A binder for this site on a bacterial glutathione peroxidase has to grip a surface made largely of loops, where aromatic and aliphatic side chains lie among polar groups and exposed backbone. The chemical problem is to cover the greasy parts while still giving a hydrogen-bond partner to polar atoms that lose their water. All structures and binding effects described here are computed, and none has been measured.

The target sequence is: MLPDIPLKRLDGREENIMDYAGKLLVAVNVASKCGFTSQYQELQSLYEEFRGNDFEILAFPCNQFGGQEPGSSEQIGQFCKTNYGVSFPIFKKVDVNGSNAHPLFNYLKSATPGILGTEAIKWNFTKFLIGRDGIPVNRFASATTPKSMRTDIQKLL

The starting design, a helical minibinder of 64 residues, is: VDISGYSPLEKRLYAELYEHVQVFAPMAETPEARRILDRMRRAAYDLDVDEFYRLMSRLERALQ

Structure prediction before any mutation:
């Protein structure tokens, strides 16, 4: 079951992660100036492929890795739309590690730790797959492409 | 590189780190970028996760 965690969209609109109850979810920390930023293209492709099956991608800009997301909400939104035609939800910039980490990422990190059991997120474009029951099932490192997650997504639709 | 002596968990960690090396390898076209990438390969082999990601941050700056 998804926890009661507030979310805020780039435009300031308030949501809750519970609003996505019953959907298969991918949560991902993102950045506009990263070597992995082209993964936005594959994320959009996955979204378009599976959107008819109660599938959602939730993108969270984060500046904690290399300072690669310095822009304002407006700049981030324009970048995503202009360069990649992103139509899945994008939220206000968050921290994912440290004492100010967004509660959603604390939940995700503790439920699906990395190899060797460490919780910390290591870089931009770390992906978390969350089952329809709201239980995180897997974490995927930055270099693992969204396309390669396709089989894992199909198994849980 | 010979990782046959690694445990199954160590092999998985090495593979995960090395996937990052594969992403950056075609982008490393300067001597500086190539040197950093070589250090990343060593860090992956050594399973030194903190050094690996420190070097990856340095590589991305060098590629800008």
């Amino acid at each position: 079951m998804l926890p009661d965690i507030p979310l805020k969209r780039l435009d300031g609109r308030e949501e809750n992660i519970m609003d996505y109850a019953g959907k298969l979810l991918v949560a991902v920390n993102v950045a506009s100036k990263c070597g992995f930023t082209s993964q936005y293209q594959e994320l959009q492709s996955l979204y378009e492929e599976f959107r008819g099956n109660d599938f959602e991608i939730l993108a969270f800009p984060c500046n904690q890795f290399g300072g690669q997301e310095p822009g304002s909400s407006e700049q981030i939104g324009q970048f995503c739309k202009t360069n990649y035609g992103v139509s899945f939800p994008i939220f206000k910039k968050v921290d994912v590690n440290g004492s100010n980490a967004h509660p959603l990422f604390n939940y995700l990190k503790s439920a699906t730790p990395g190899i060797l059991g460490t919780e910390a997120i290591k870089w931009n474009f770390t992906k978390f797959l969350i089952g329809r029951d709201g239980i995180p099932v897997n974490r995927f490192a930055s270099a693992t492409t969204p396309k390669s997650m396709r089989t894992d997504i199909q198994k849980l639709l | 590189v010979d990782i046959s002596g690694y445990s199954p968990l160590e092999k998985r960690l090495y593979a995960e780190l090395y996937e990052h090396v594969q992403v950056f390898a075609p982008m490393a076209e300067t001597p500086e970028a190539r040197r950093i990438l070589d250090r990343m390969r060593r860090a992956a082999y050594d399973l030194d996760v903190d050094e690996f990601y420190r070097l990856m941050s340095r590589l991305e700056r060098a590629l800008q």

The binder meets the target with its first and third helices. On helix 1, Leu13 and Glu16 lie against the target's Ile115, Glu19 and His20 form hydrogen bonds with a target loop, and His20, Val23 and Phe24 gather around the target's Phe36. On helix 3, Tyr53, Met56, Ser57 and Glu60 surround the target's Trp123. Each trial alters the working design, meaning the best binder so far, and is judged against it.

Trial 1 makes Glu60Tyr, which is predicted to weaken binding. The glutamate hydrogen-bonds to the target's Gly35 backbone, Gln68 and Trp123. With tyrosine, the binder cannot be placed reliably, so there are no new contacts to read. A bulky ring may be a poor fit among these polar partners. The starting design stays.

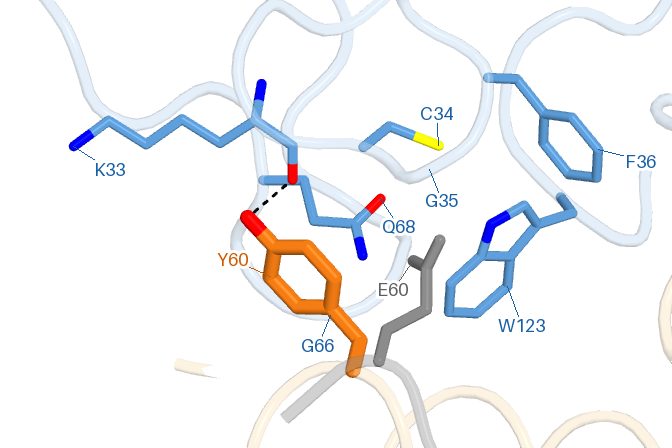
Glu60Tyr near target residues Gly35, Gln68 and Trp123, with the old side chain in gray, the new one in orange and the target's residues in blue. In every panel, a dashed line is a polar contact in that particular model; the description keeps to bonds found in a majority of the models.

Trial 2, Val23Tyr, is predicted to strengthen binding. Both side chains rest against the target's Phe36, although the binder's His20 loses its own contact with that ring. Tyrosine plausibly offers the phenylalanine a broader, aromatic surface than valine can. Tyr23 enters the working design.

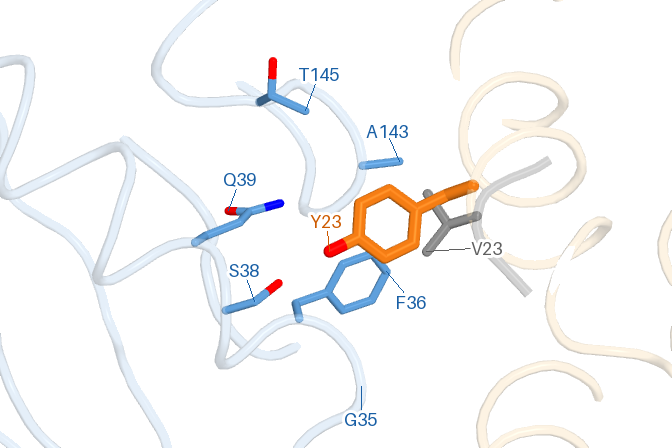
Val23Tyr with the target's Phe36, Gln39, Ala143 and Thr145.

In trial 3, Leu13Met + Val49Gln gives a predicted loss. Leucine touches the target's Ile115 and Leu116, whereas methionine keeps only Leu116. On helix 3, glutamine merely grazes the target's Lys122, where valine was packed. The binder's Glu19 and Phe24 gain packing, but its His20 loses a hydrogen bond to the backbone of target Ala143. Either substitution could be responsible, and neither is kept.

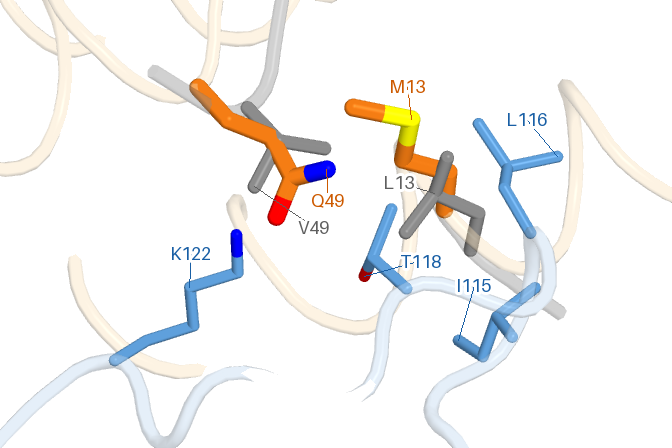
Leu13Met + Val49Gln beside the target's Ile115, Leu116 and Lys122.

Trial 4 introduces Tyr23Ile, and the variant is far less likely to bind, by the model. Tyrosine lies against target Phe36, while the isoleucine variant has no dependable bound arrangement. Losing the ring may matter, but valine also lacks one and still docks, so the contacts do not explain the size of the drop. Tyr23 stays.

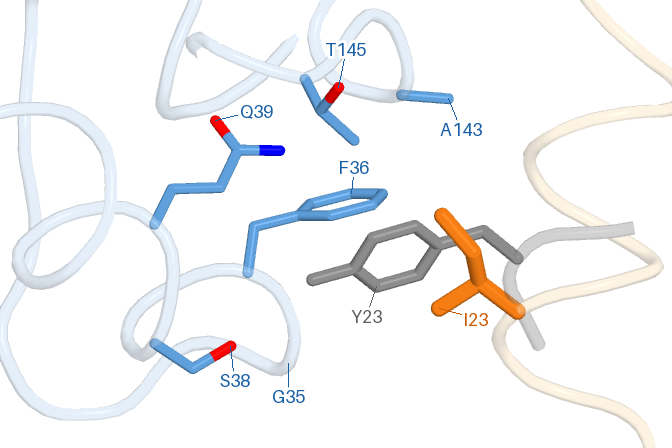
Tyr23Ile with target residues Gly35, Phe36 and Ala143.

With Glu60Gln in trial 5, predicted binding is improved. Glutamine keeps the hydrogen bond to the target's Gly35 backbone and the packing against its Trp123, but gives up the hydrogen bonds to target Gln68 and Trp123. On helix 1, Glu19 settles against the target's Ala143 and Thr144, and Phe24 against its Gly35. A neutral amide generally costs less to remove from water than a carboxylate, which may outweigh the lost bonds. Gln60 is carried forward.

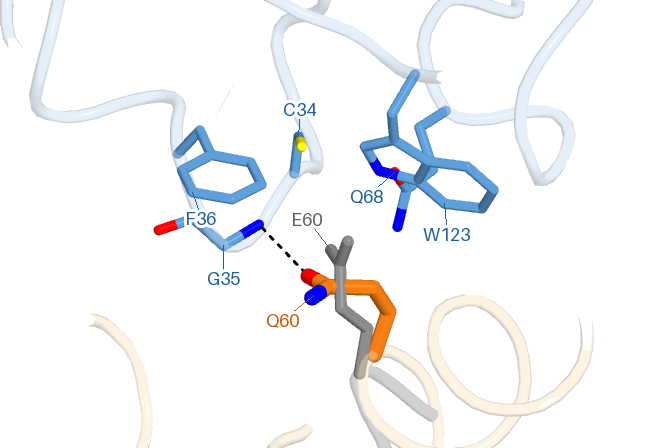
Glu60Gln among the target's Gly35, Gln68 and Trp123.

Trial 6 tests Leu13Phe, and this variant is predicted to bind worse. Phenylalanine reaches the same target residues as leucine, Ile115 and Leu116, so the contacts offer no explanation. A rigid ring may fit this aliphatic patch less comfortably. The working design keeps Leu13.

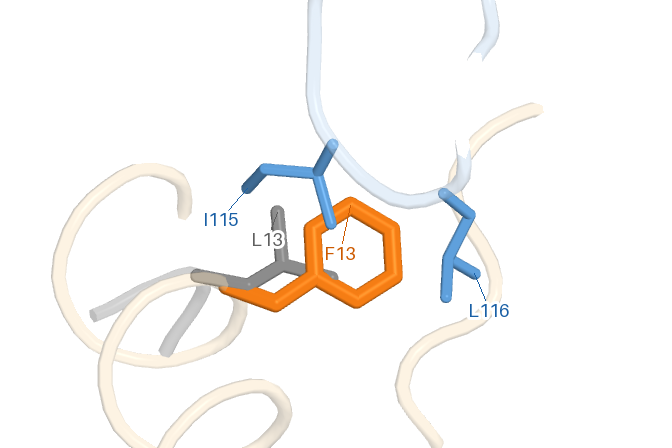
Leu13Phe next to the target's Ile115 and Leu116.

Trial 7 combines Tyr18Met + Val49Glu for a predicted gain. Position 18, on helix 1, has no lasting contact with the target before or after. At position 49, valine's packing against target Lys122 gives way to a glancing approach to that lysine and to target Leu116. The binder's Glu19 and Tyr23 also lose some packing, so contacts do not account for the gain. Attraction between glutamate and the lysine is possible, but no salt bridge appears and neither substitution is tested alone. Both join the working design.

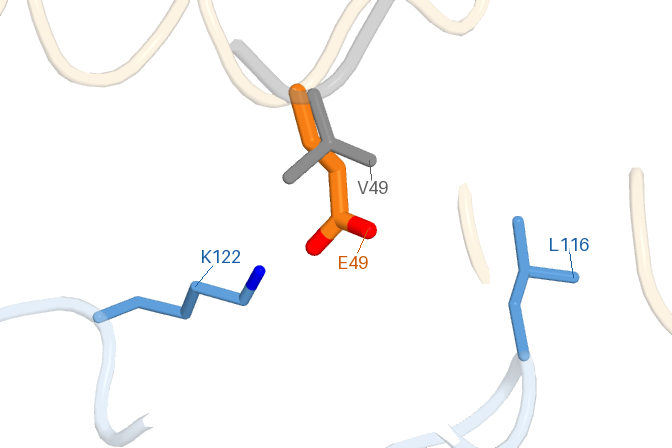
Val49Glu near the target's Leu116 and Lys122.

In trial 8, His20Tyr + Tyr53Gln is predicted to weaken binding greatly. The histidine sits against the target's Phe36 and Ala143 and hydrogen-bonds to the latter's backbone, while Tyr53 covers the target's Lys122 and Trp123. The variant yields no trustworthy complex. Disturbing both helices at once probably removes too much support, though the share of each is unknown. The pair is discarded.

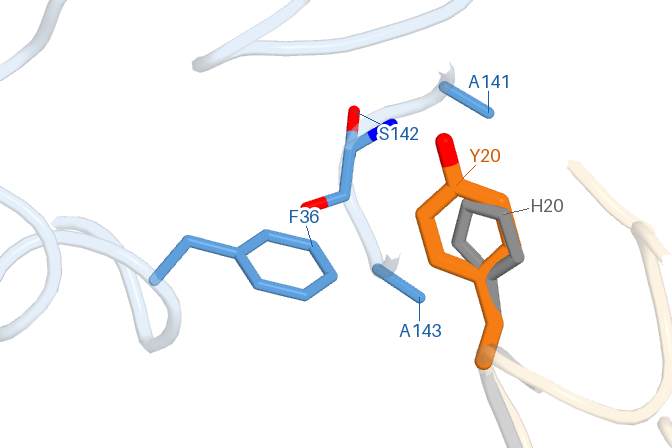
His20Tyr, with the variant laid onto the earlier design's pose, beside the target's Phe36, Ser142 and Ala143.

Trial 9 makes Leu9Tyr, and predicted binding is reduced. This helix 1 leucine only brushes the target's Ile115 and Leu116. Tyrosine packs against target Leu116, and the binder's Leu13 gains contact with target Ile115. These additions leave the loss unexplained, a reminder that touching more of the target need not help. Leu9 remains.

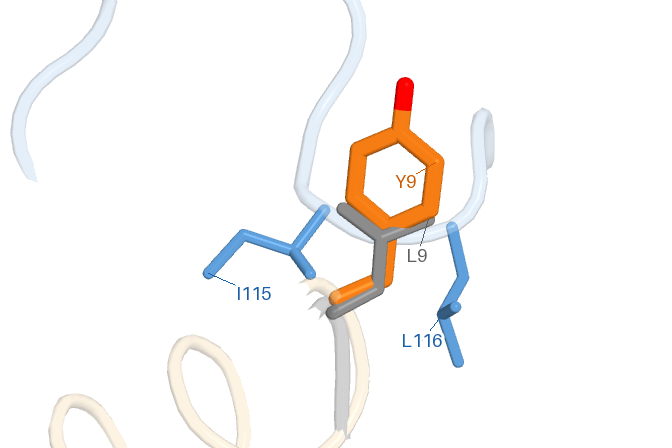
Leu9Tyr alongside target residues Ile115 and Leu116.

Glu51Arg + Ser57Gly, in trial 10, leaves predicted binding essentially unchanged. Both sit on helix 3, where position 51 makes no persistent target contact with either charge. Glycine gives up most of serine's contact with target Trp123. The binder's Gln60 trades packing for a hydrogen bond with target Gln68, and its His20 loses contact with target Phe36. The serine seems dispensable, unless opposing effects cancel. Neither substitution is adopted.

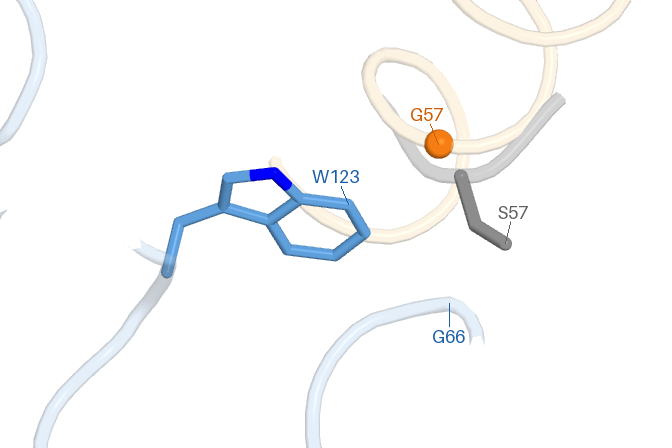
Ser57Gly with the target's Gly66 and Trp123.

Trial 11, Phe24Met + Tyr53Asn, brings a large predicted loss. Methionine keeps phenylalanine's contact with target Phe36 but not with Gly35, and the short asparagine scarcely reaches the target's Lys122 and Trp123, which tyrosine covered. The binder's Glu19 also loses its hydrogen bond to target Thr144. New contacts, including a salt bridge from binder Glu49 to target Lys122, do not compensate. At least one of the two rings probably supplies important packing, and both stay.

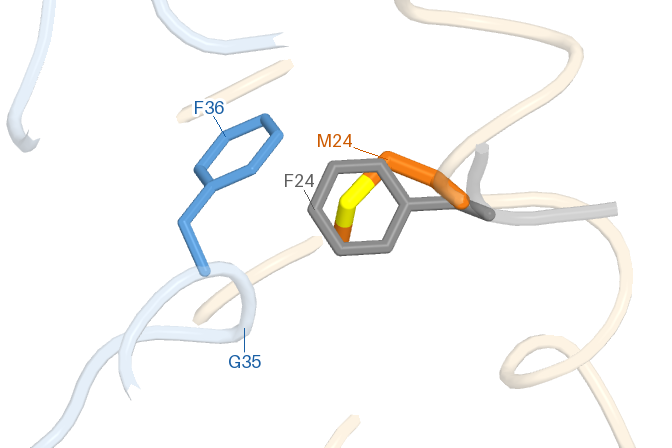
Phe24Met beside the target's Gly35 and Phe36.

Trial 12 makes Met56Ala, and the variant is predicted to bind far worse. Methionine spans the target's Phe36 and Trp123, whereas alanine holds no steady contact with either. Because this substitution comes alone, it is good evidence that the position matters, most likely by filling the space between the two rings with a long, nonpolar side chain. Met56 is retained.

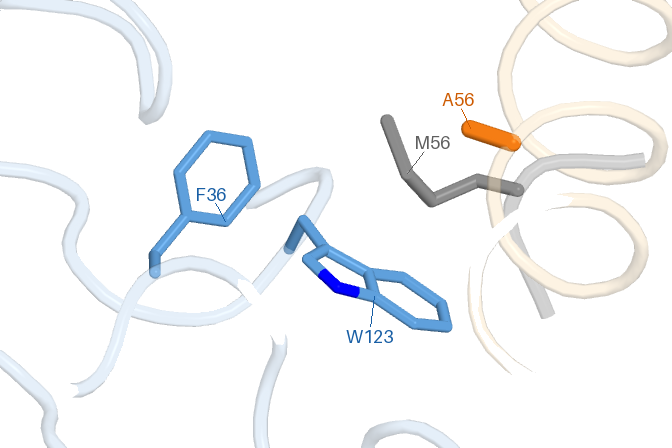
Met56Ala with target residues Phe36 and Trp123.

In trial 13, Tyr23Phe + Ser57Ala makes the design less likely to bind, by the model. Tyr23 at this stage touches the target's Phe36 and Ala143, while phenylalanine touches its Phe36 and Gly35. Alanine preserves serine's contact with target Trp123, but the binder's Gln60 stops packing against target Gln68 and Trp123. The tyrosine hydroxyl may help position the ring, though the change at 57 could equally be the cause. Both are set aside.

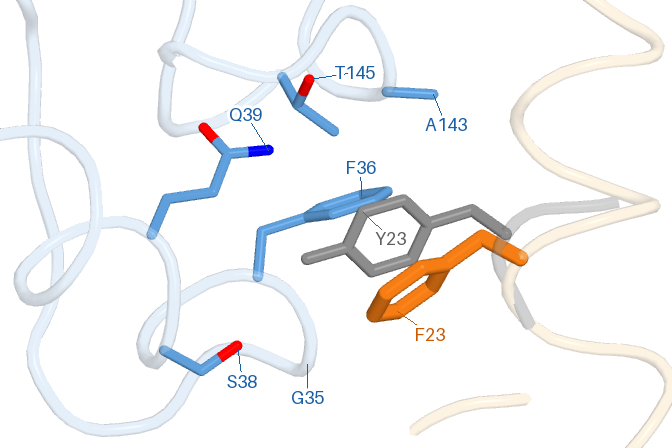
Tyr23Phe near the target's Gly35, Phe36 and Ala143.

Trial 14 tests Gln22Glu, with no appreciable change in predicted binding. Neither side chain at this helix 1 position stays in touch with the target, which probably explains why the added charge is tolerated. The working design keeps Gln22.

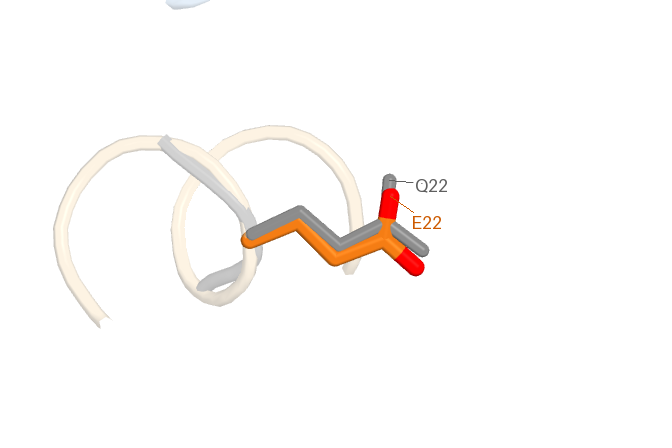
Gln22Glu, with no target residue close enough to be drawn.

After Glu16Gln in trial 15, predicted binding is about the same. Both residues lie against the target's Ile115 and Ala141. Their shapes are nearly identical, suggesting that this contact has little need of the charge. Glu16 stays.

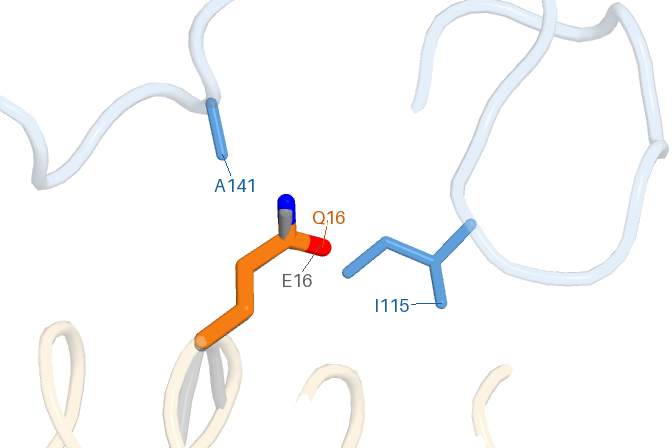
Glu16Gln with the target's Ile115 and Ala141.

Trial 16 pairs Glu49Leu + Gln60Phe, and predicted binding is sharply reduced. Position 49 remains at the fringe of target Lys122. Phenylalanine spreads over the target's Cys34, Gly35, Phe36 and Trp123, but cannot make glutamine's hydrogen bond to the Gly35 backbone. On helix 1, His20 loses its backbone bond to target Ala143, and Arg12 and Leu13 lose packing. Covering a polar backbone group without satisfying it is a plausible cost, consistent with the earlier tyrosine at 60, although Leu49 may contribute. Neither is kept.

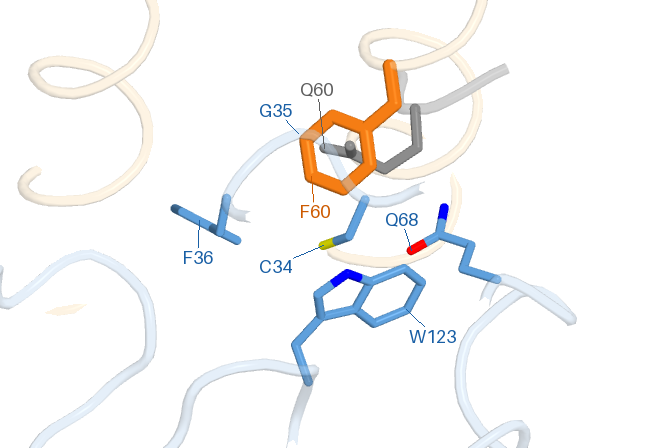
Gln60Phe among the target's Cys34, Gly35, Phe36, Gln68 and Trp123.

Trial 17, Glu19Gln, is predicted to have little effect on binding. The amide hydrogen-bonds to target Thr144 as the carboxylate does, so a polar partner appears sufficient, charged or not. Glu19 remains.

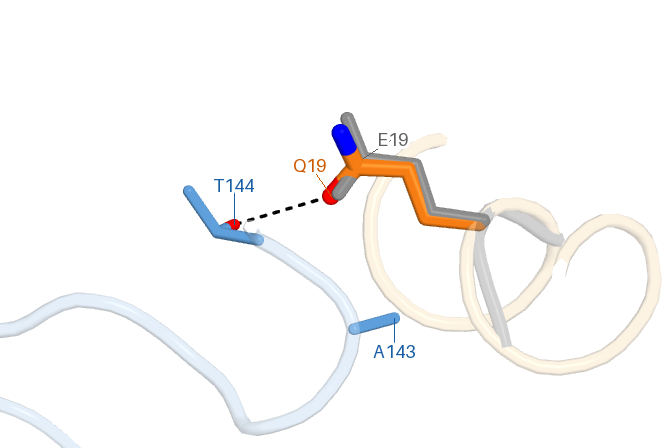
Glu19Gln beside the target's Ala143 and Thr144.

Trial 18 makes Tyr23Val, a predicted loss. Restoring the starting residue preserves contact with target Phe36 but gives up target Ala143. This agrees with trial 2 and suggests that tyrosine's reach still matters after the intervening substitutions. Tyr23 stays.

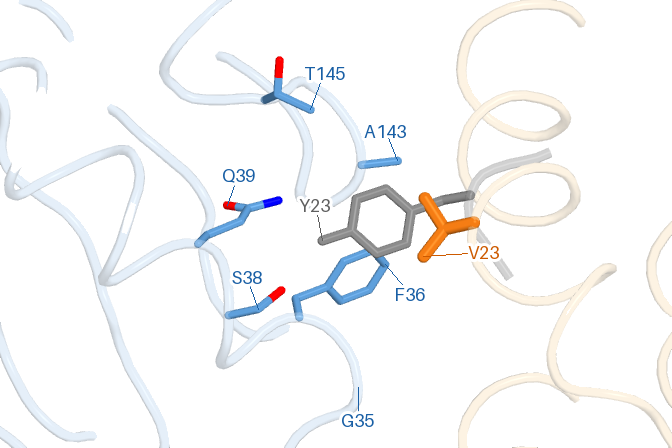
Tyr23Val with target residues Phe36, Ala143 and Thr145.

The best design overall is the working design from trial 7, carrying Tyr18Met + Val23Tyr + Val49Glu + Glu60Gln. It is predicted to bind far better than the start, and its interface is modelled with confidence.

Its sequence is: VDISGYSPLEKRLYAELMEHVQYFAPMAETPEARRILDRMRRAAYDLDEDEFYRLMSRLQRALQ

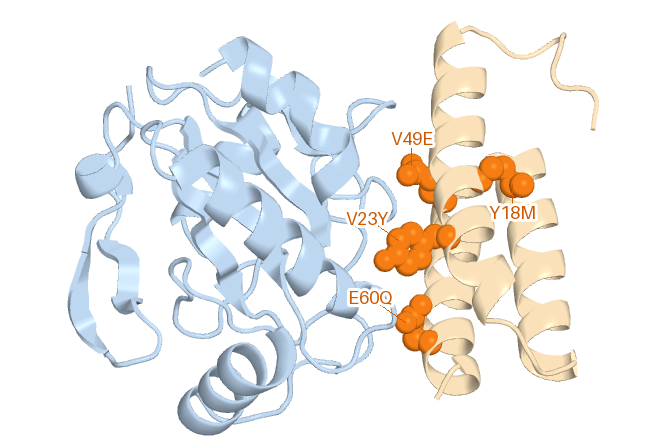
The whole final complex, with the target in pale blue, the binder in pale orange and the side chains that differ from the start as orange spheres.

For this target, the predictions favor a binder that encloses the target's Phe36 and Trp123 while satisfying the backbone nearby. Binder position 56 calls for a long nonpolar side chain, such as methionine, that reaches both rings. At 23, tyrosine does better than valine or isoleucine. At 60, neutral glutamine is the best of the residues tried, bonding to the backbone of target Gly35. The binder's His20, Phe24 and Tyr53 are worth preserving for their ring packing and for histidine's bond to target Ala143, though the evidence comes only from paired substitutions.

Toward the edges, the predictions favor leucine at binder positions 9 and 13, support Met18 and Glu49 as a pair, and accept either acid or amide at 16, 19 and 22. They argue against shortening Met56, placing aromatic rings at 9, 13 or 60, and trading hydrogen bonds to the target's backbone for extra hydrophobic contact.